Designing a nanobody against a MafI family immunity protein

The target is a MafI family immunity protein from Weeksellaceae.

Target sequence: MNNLSIQIALDFVECTKEQKEKFLTHLEDLNWKPLNPNKLWIAEFIDVENKEDKLINIEKELIFAKEISNLYELDYAIIADDEIYFNQLT

Starting nanobody, numbered sequentially along its chain: QVQLQESGGGLVQPGGSLRLSCAASGFTFSRSMMSWVRQAPGEGREWVSSILIIFGLIYYADSVKGRFTIARDNVKNTLYLLMDSLKSDDTAVYYCARQKNWRAPISWGQGTQVTVSS

Predicted complex (target, then binder):
Amino acid sequence: MNNLSIQIALDFVECTKEQKEKFLTHLEDLNWKPLNPNKLWIAEFIDVENKEDKLINIEKELIFAKEISNLYELDYAIIADDEIYFNQLT
Amino acid sequence: QVQLQESGGGLVQPGGSLRLSCAASGFTFSRSMMSWVRQAPGEGREWVSSILIIFGLIYYADSVKGRFTIARDNVKNTLYLLMDSLKSDDTAVYYCARQKNWRAPISWGQGTQVTVSS
């Protein structure tokens, strides 16, 4: 049983309040909780069989949330097991 | 083209200090993960420190915490490693490394030799 606590850091580049709120509402619906206001979110995952597949799925979720919120650009860092997985979504 | 050029290595006595520099070009310096990695003779590469400044993330290996400081100058596109309280175990070639994002390959400099010997 591999439980994985994952944090994400987000940097919202030039967006409206409504765009940011829609993005974050989607993350909350996916069970992400704010850990440090406006910067850091956390979620717990149980029975993670493949860490890389989980990271890919998280990125896909971020891409979808960005698209439905009409964000122009989003910088993210996924933090898992003291490793950082970062990218810029455009 | 990504270019990374380290400098500032040399011979130093135990307890001494050095500052390494890595001149960087060919990429967006402020949005990349920049790291120092060292390789002692006959050993594998050992991660030393990383910085991802956009998120304020700085990390050190346990073996160098409190002795080494990673820093960057975004105007000069230069990464630094300030090394204090040097030990013989710190003897290695020190490489500057850059990664664009977590799926991209790592770009390496040519390295600079640090030798700690009395």
């Amino acid at each position: 049983m591999n439980n994985l606590s994952i944090q994400i850091a987000l940097d919202f580049v030039e967006c409206t309040k409504e765009q940011k709120e829609k993005f974050l509402t989607h993350l909350e619906d996916l069970n992400w909780k704010p850990l440090n206001p406006n910067k850091l979110w956390i979620a717990e995952f149980i029975d993670v069989e493949n860490k890389e597949d989980k990271l890919i799925n998280i990125e896909k979720e971020l891409i979808f949330a960005k698209e439905i919120s009409n964000l122009y650009e989003l910088d993210y860092a996924i933090i898992a097991d003291d490793e950082i997985y970062f990218n810029q979504l455009t | 083209q990504v270019q990374l050029q380290e400098s500032g290595g040399g011979l130093v006595q135990p307890g001494g200090s050095l500052r390494l520099s890595c001149a960087a070009s060919g990429f967006t310096f402020s949005r990349s993960m920049m790291s120092w990695v060292r390789q002692a003779p006959g050993e594998g590469r050992e991660w030393v420190s990383s910085i991802l400044i956009i998120f304020g993330l700085i990390y050190y290996a346990d073996s160098v915490k409190g002795r080494f400081t990673i820093a960057r100058d975004n105007v000069k596109n230069t990464l630094y490693l300030l090394m204090d309280s040097l030990k013989s175990d710190d003897t290695a070639v020190y490489y500057c490394a850059r990664q664009k994002n977590w799926r991209a390959p790592i770009s390496w400099g040519q390295g600079t030799q640090v030798t700690v010997s009395s």

Nothing here is measured: the structures and all effects on binding are a model's predictions.

In the starting nanobody, our first parent, Phe55 in CDR2 lies against target Ala9, Leu10, Asp11, Asp75, Tyr76 and Ala77, while Asn101 in CDR3 touches target Phe86 and Asn87. Does the Phe55Tyr + Asn101Gln mutant lose affinity for the target?

Result: Yes, much of its predicted affinity is lost. The model cannot place it reliably. The added hydroxyl or the longer amide may fit poorly, but their effects cannot be separated.

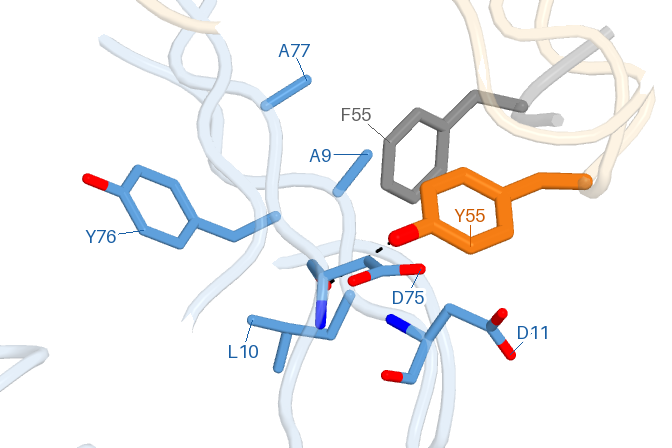
Phe55Tyr, with the old side chain gray, the new one orange, and target residues including Asp11, Asp75 and Tyr76 blue. Each close-up shows one of several predicted models, with close polar atoms joined by dashes; only those that persist from model to model count as bonds in the text.

The binder's Leu57 in CDR2 rests on target Ile79 and Ile84, and its Arg103 in CDR3 forms a salt bridge with target Glu59. Is Leu57Phe + Arg103Tyr a weaker or stronger partner?

Result: Far weaker, the model suggests, with no convincing bound arrangement. Tyrosine cannot keep the salt bridge, though the bulkier ring at 57 may also matter.

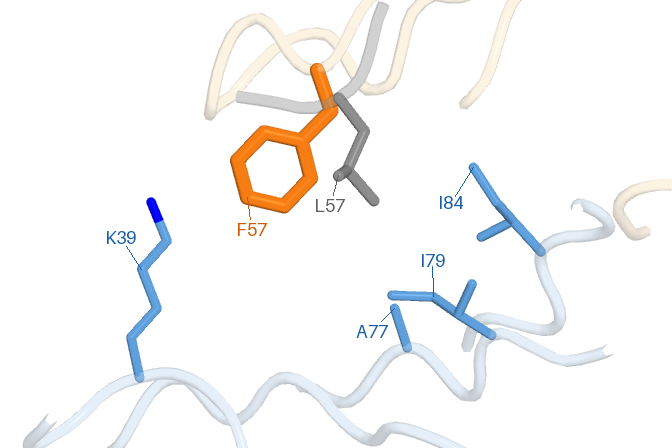
Leu57Phe, laid onto the parent's pose, near target Lys39, Ala77, Ile79 and Ile84.

Met33 in the binder's CDR1 contacts target Ile84 and Phe86, and binder Asn101 meets target Phe86 and Asn87. Does Met33Ile + Asn101Gln make a weaker binder?

Result: Yes, it is predicted to be weaker, and its placement is uncertain. Both mutants carrying Gln101 fare poorly, which casts suspicion on that change without isolating it.

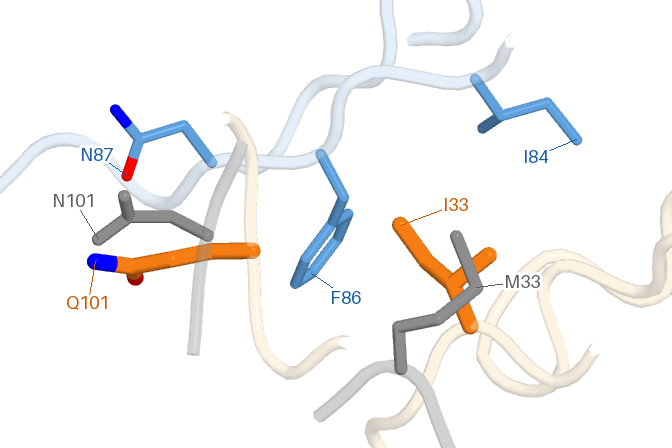
Met33Ile + Asn101Gln beside target Ile84, Phe86 and Asn87.

The binder's Trp102 in CDR3 leans on target Tyr85 and Phe86, and its backbone hydrogen-bonds to that of Phe86. Would Trp102Leu be expected to raise or lower binding?

Result: Lower it, most likely. No dependable pose emerges. Leucine can make the same backbone bond, so the loss probably reflects the missing indole ring.

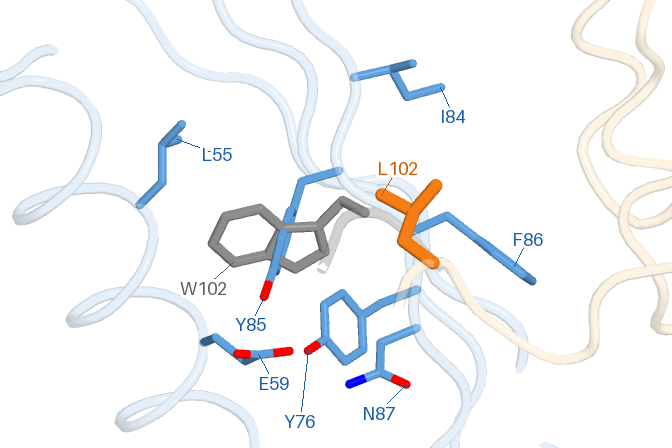
Trp102Leu among target residues including Glu59, Tyr85 and Phe86.

Ile54 in the binder's CDR2 sits against target Asp75. Does the Ile54Arg mutant lose affinity?

Result: No, it gains predicted affinity and becomes the parent. Arg54 still touches Asp75 and forms salt bridges with target Asp11 and Asp75. A long, positive side chain seems to suit this acidic patch better than a hydrocarbon, which offers carboxylates no partner.

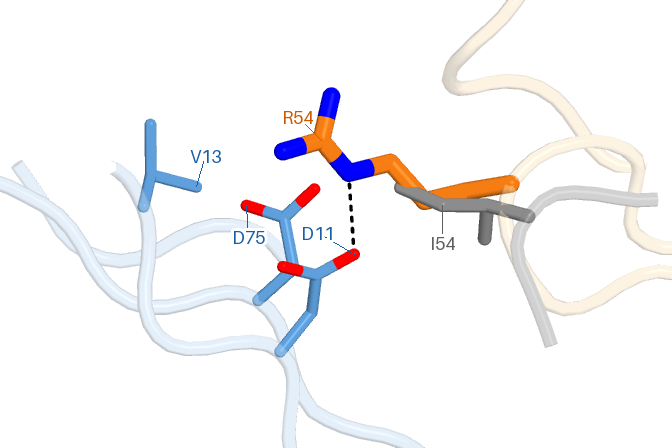
Ile54Arg beside target Asp11, Val13 and Asp75.

In this parent, binder Trp102 keeps its earlier contacts, also touches the target's Leu55, and hydrogen-bonds to target Tyr76. Is Trp102Leu now a weaker or stronger partner?

Result: Much weaker, by prediction, and again without a trustworthy pose. The new salt bridges apparently cannot compensate for removing the large ring.

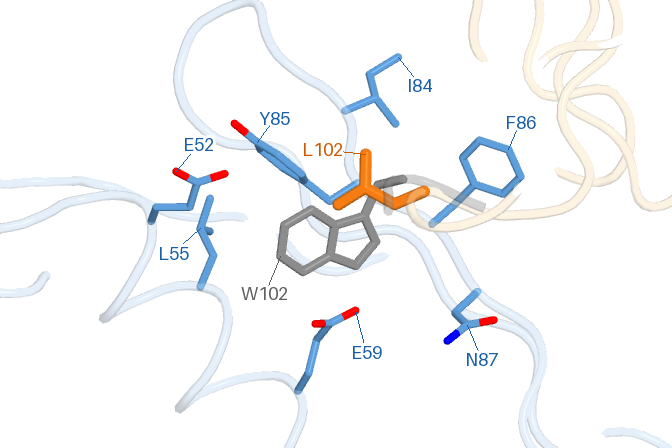
Trp102Leu with target residues including Leu55, Glu59, Tyr85 and Phe86.

Binder Leu52 in CDR2 touches target Phe86, while binder Phe55 covers target Ala9 to Asp11 and Asp75 to Ala77. Does Leu52Gly + Phe55Arg weaken binding?

Result: Yes, modelled binding is far weaker, and the complex is poorly defined. Glycine removes a hydrophobic side chain and loosens the backbone, while arginine puts charge on a partly nonpolar surface. Either could be responsible.

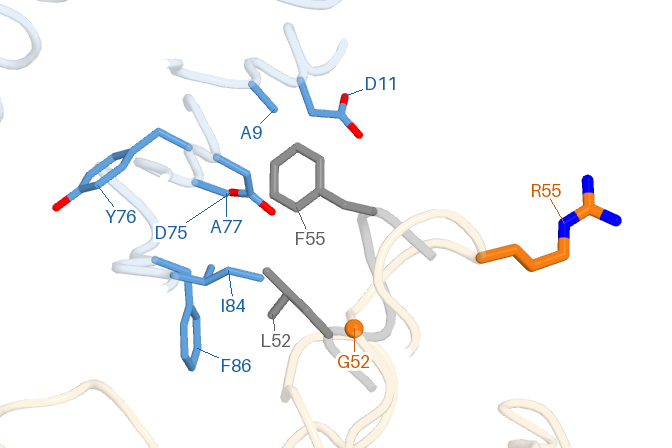
Leu52Gly + Phe55Arg, laid onto the parent's pose, near target Asp11, Asp75 and Phe86.

The binder's Arg54 pairs with target Asp11 and Asp75. Relative to the parent, would Arg54Pro be expected to raise or lower binding?

Result: Lower it sharply, most likely. The model settles on no clear pose. Proline gives up the salt bridges and may also strain the loop.

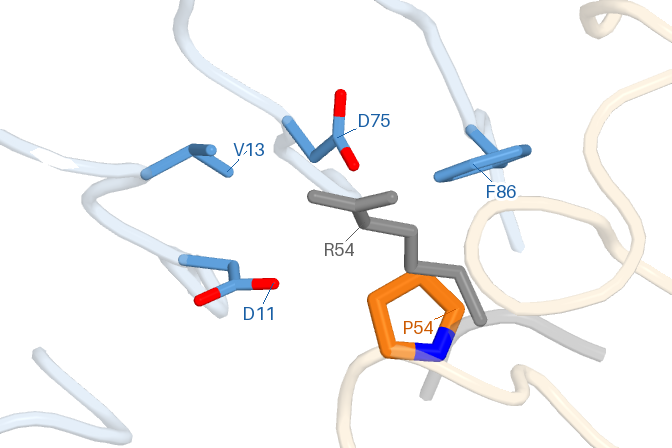
Arg54Pro near target Asp11, Val13, Asp75 and Phe86.

In the binder's CDR2, Leu52 meets target Phe86 and Tyr59 meets target Ile84. Does the Leu52Met + Tyr59Phe mutant lose affinity?

Result: Yes, predicted affinity falls steeply. Both changes are conservative, and without a reliable structure the contacts do not explain so large a loss.

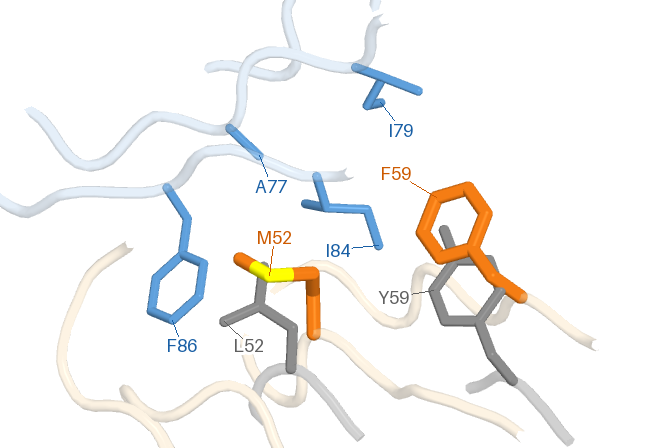
Leu52Met + Tyr59Phe beside target Ala77, Ile79, Ile84 and Phe86.

Binder Arg54 bridges target Asp11 and Asp75, and binder Trp102 engages target Leu55, Tyr76, Tyr85 and Phe86. Is Arg54Pro + Trp102Tyr a weaker or stronger partner?

Result: Weaker, it appears from the model. Pro54 touches target Asp11 and Phe86 but has no salt bridges, a plausible cost. Tyr102 keeps the backbone bond, contacts target Tyr85 and Asn87, and hydrogen-bonds to target Glu59. Other contacts rearrange, with binder Phe55 replacing Leu52 against target Phe86. Why the loss is milder than with Arg54Pro alone is unclear.

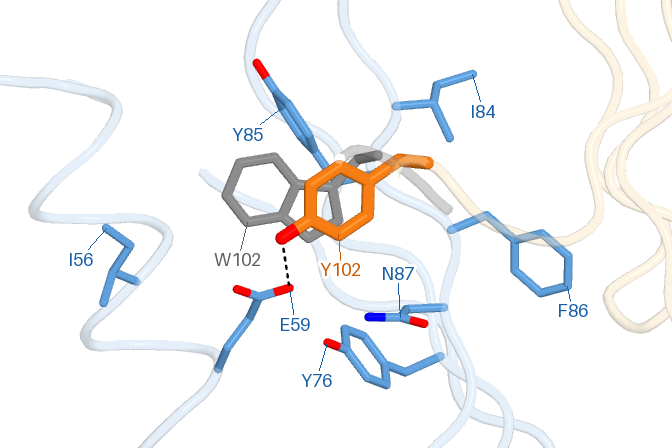
Trp102Tyr among target residues including Glu59, Tyr85, Phe86 and Asn87.

The parent's Asn101 touches target Asn87, next to where its Trp102 lies along target Tyr85 and Phe86. Does Asn101Ser + Trp102Tyr make a weaker binder?

Result: Yes, far weaker in the prediction, with no secure placement. Shrinking two neighboring side chains may leave CDR3 too little contact with this strand.

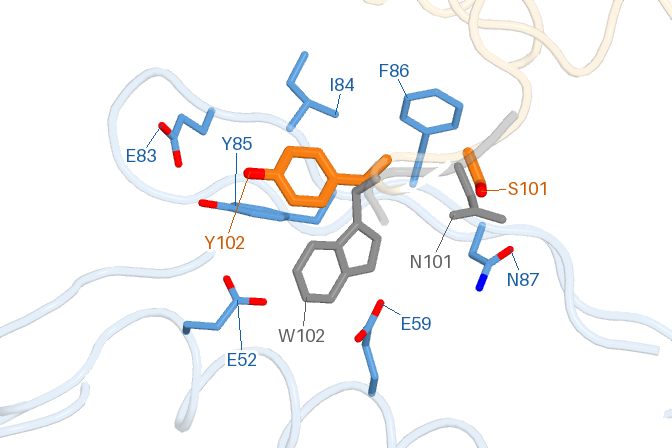
Asn101Ser + Trp102Tyr near target Glu59, Tyr85, Phe86 and Asn87.

Binder Phe55 still spans target Ala9 to Asp11 and Asp75 to Ala77, and binder Leu57 touches target Ile84. Would Phe55Leu + Leu57Ile be expected to raise or lower binding?

Result: Raise it, most likely, and both changes are carried forward. Leu55 touches target Asp11 and makes a backbone hydrogen bond to target Lys39, while Ile57 meets target Lys39 and Leu40. Binder Arg31 and Arg54 now reach target Val13, and binder Leu52 reaches target Ala77, although some contacts go, including Arg54's bridge to target Asp75. The pair may let the loop seat differently, but neither change can be credited alone.

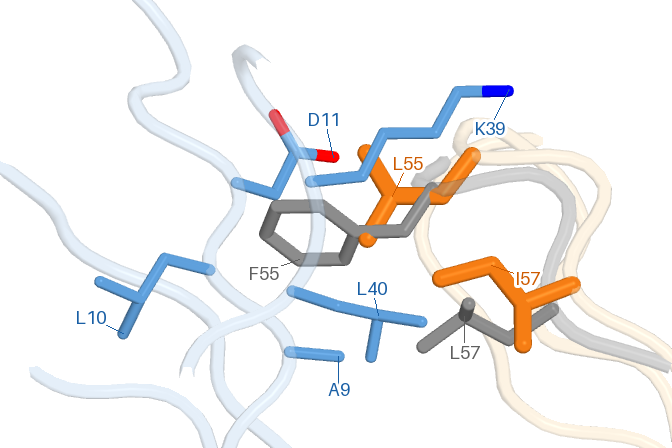
Phe55Leu + Leu57Ile, with the earlier binder laid onto the mutant's pose, near target Asp11, Lys39 and Leu40.

Binder Ile57 now lies against target Lys39 and Leu40, and binder Tyr59 against target Ile79 and Ile84. Does the Ile57Leu + Tyr59Trp mutant lose affinity?

Result: No, it gains computed affinity and becomes the parent. The restored Leu57 touches Lys39, and Trp59 rests on the same two isoleucines. Its broader ring may cover them better, though that change is not tested alone.

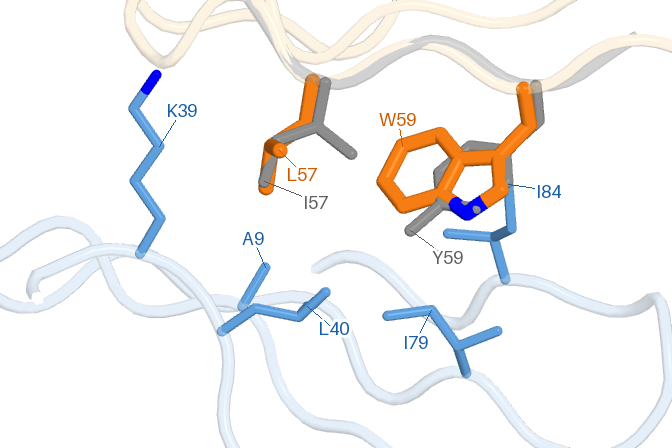
Ile57Leu + Tyr59Trp beside target Lys39, Leu40, Ile79 and Ile84.

Here binder Arg54 pairs with target Asp11 and hydrogen-bonds to the backbone of target Val13, while binder Leu55 contacts target Asp11 and Lys39. Is Arg54Gln + Leu55Lys a weaker or stronger partner?

Result: Much weaker, the prediction suggests, and its pose is unresolved. Moving the positive charge one position along may forfeit the salt bridge and invite repulsion from target Lys39.

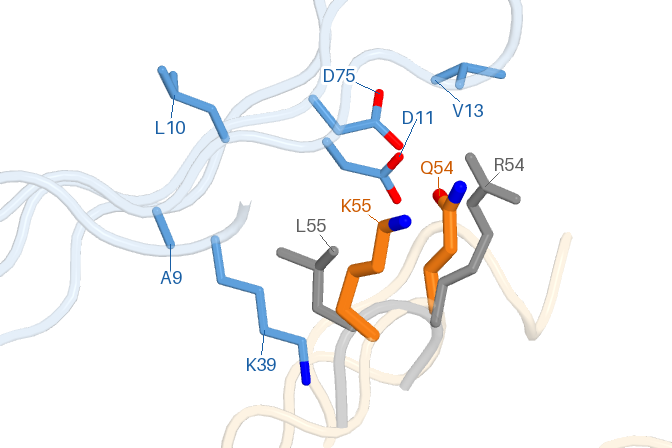
Arg54Gln + Leu55Lys, laid onto the parent's pose, near target Asp11, Val13 and Lys39.

In the binder's CDR3, Lys100 only grazes target Phe86 and Gln88, while Trp102 touches target Tyr85 and hydrogen-bonds to target Glu59 and the Phe86 backbone. Does Lys100Asp + Trp102Pro weaken binding?

Result: Yes, predicted binding is far weaker, with no credible complex. Proline lacks both the indole and a backbone NH, a likely problem beside a strand, though the charge reversal may contribute.

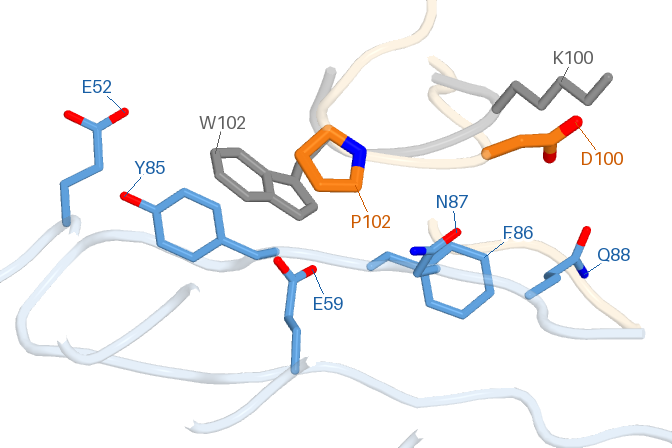
Lys100Asp + Trp102Pro near target Glu59, Tyr85, Phe86 and Gln88.

Binder Leu55 touches target Asp11 and has a backbone hydrogen bond to target Lys39, which binder Leu57 also contacts. Would Leu55Thr + Leu57Trp be expected to raise or lower binding?

Result: Lower it greatly, most likely. The pose shifts: Thr55 meets target Asp11 and Asp75, and Trp57 covers much of the surface that binder Phe55 occupies in earlier designs. Binder Arg54 gains salt bridges to target Glu73 and Asp75, but binder Arg31 in CDR1 loses its bridge to Asp75, its contact with target Val13 and its backbone bond to target Gln88. The bulky ring may force a poorer fit despite the new contacts.

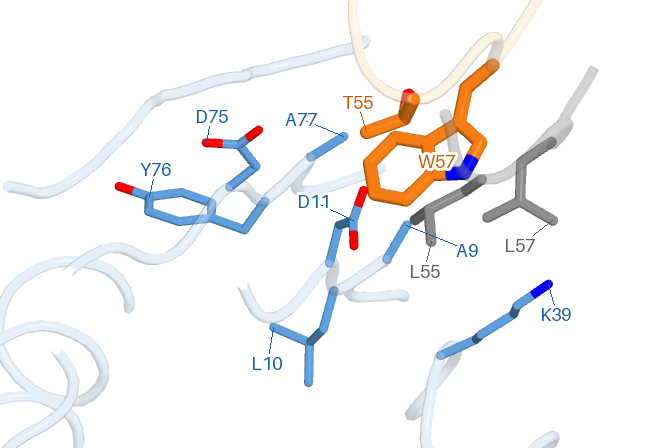
Leu55Thr + Leu57Trp among target residues including Asp11, Lys39, Asp75 and Tyr76.

The best design is the one reached with Ile57Leu + Tyr59Trp. It differs from the start by Ile54Arg + Phe55Leu + Tyr59Trp and is predicted to bind far better, with moderate confidence in its modelled interface.

Final sequence: QVQLQESGGGLVQPGGSLRLSCAASGFTFSRSMMSWVRQAPGEGREWVSSILIRLGLIWYADSVKGRFTIARDNVKNTLYLLMDSLKSDDTAVYYCARQKNWRAPISWGQGTQVTVSS

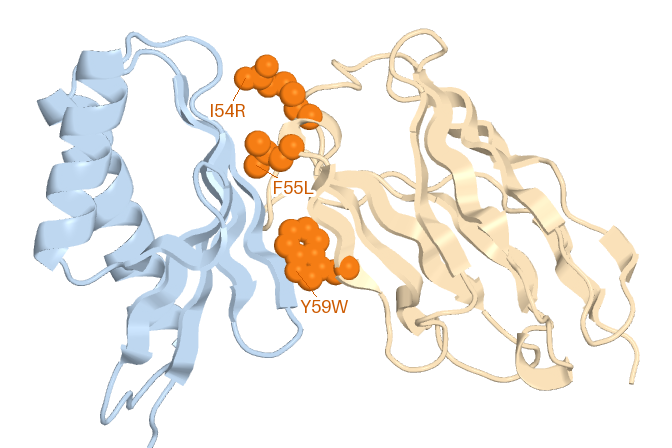
The whole final complex, with the target pale blue, the binder pale orange, and side chains that differ from the start as orange spheres.

What, then, does this target want? The predictions favor positive side chains facing its acidic residues: binder Arg54 at target Asp11, the only gain traced to a single change, alongside binder Arg31 at target Glu73 and Asp75 and binder Arg103 at target Glu59. They favor tryptophan at binder position 102, with its ring on target Tyr85 and its backbone bonded to target Phe86. The target's hydrophobic Ile79, Ile84 and Phe86 are covered by binder Met33, Leu52 and Trp59, and medium-sized aliphatic side chains suit binder positions 55 and 57, near target Lys39.

The predictions most clearly disfavor proline at binder position 54 and leucine at 102. Paired changes also argue, less directly, against positive charge at 55, aromatic bulk at 57, and replacing Leu52 or Asn101.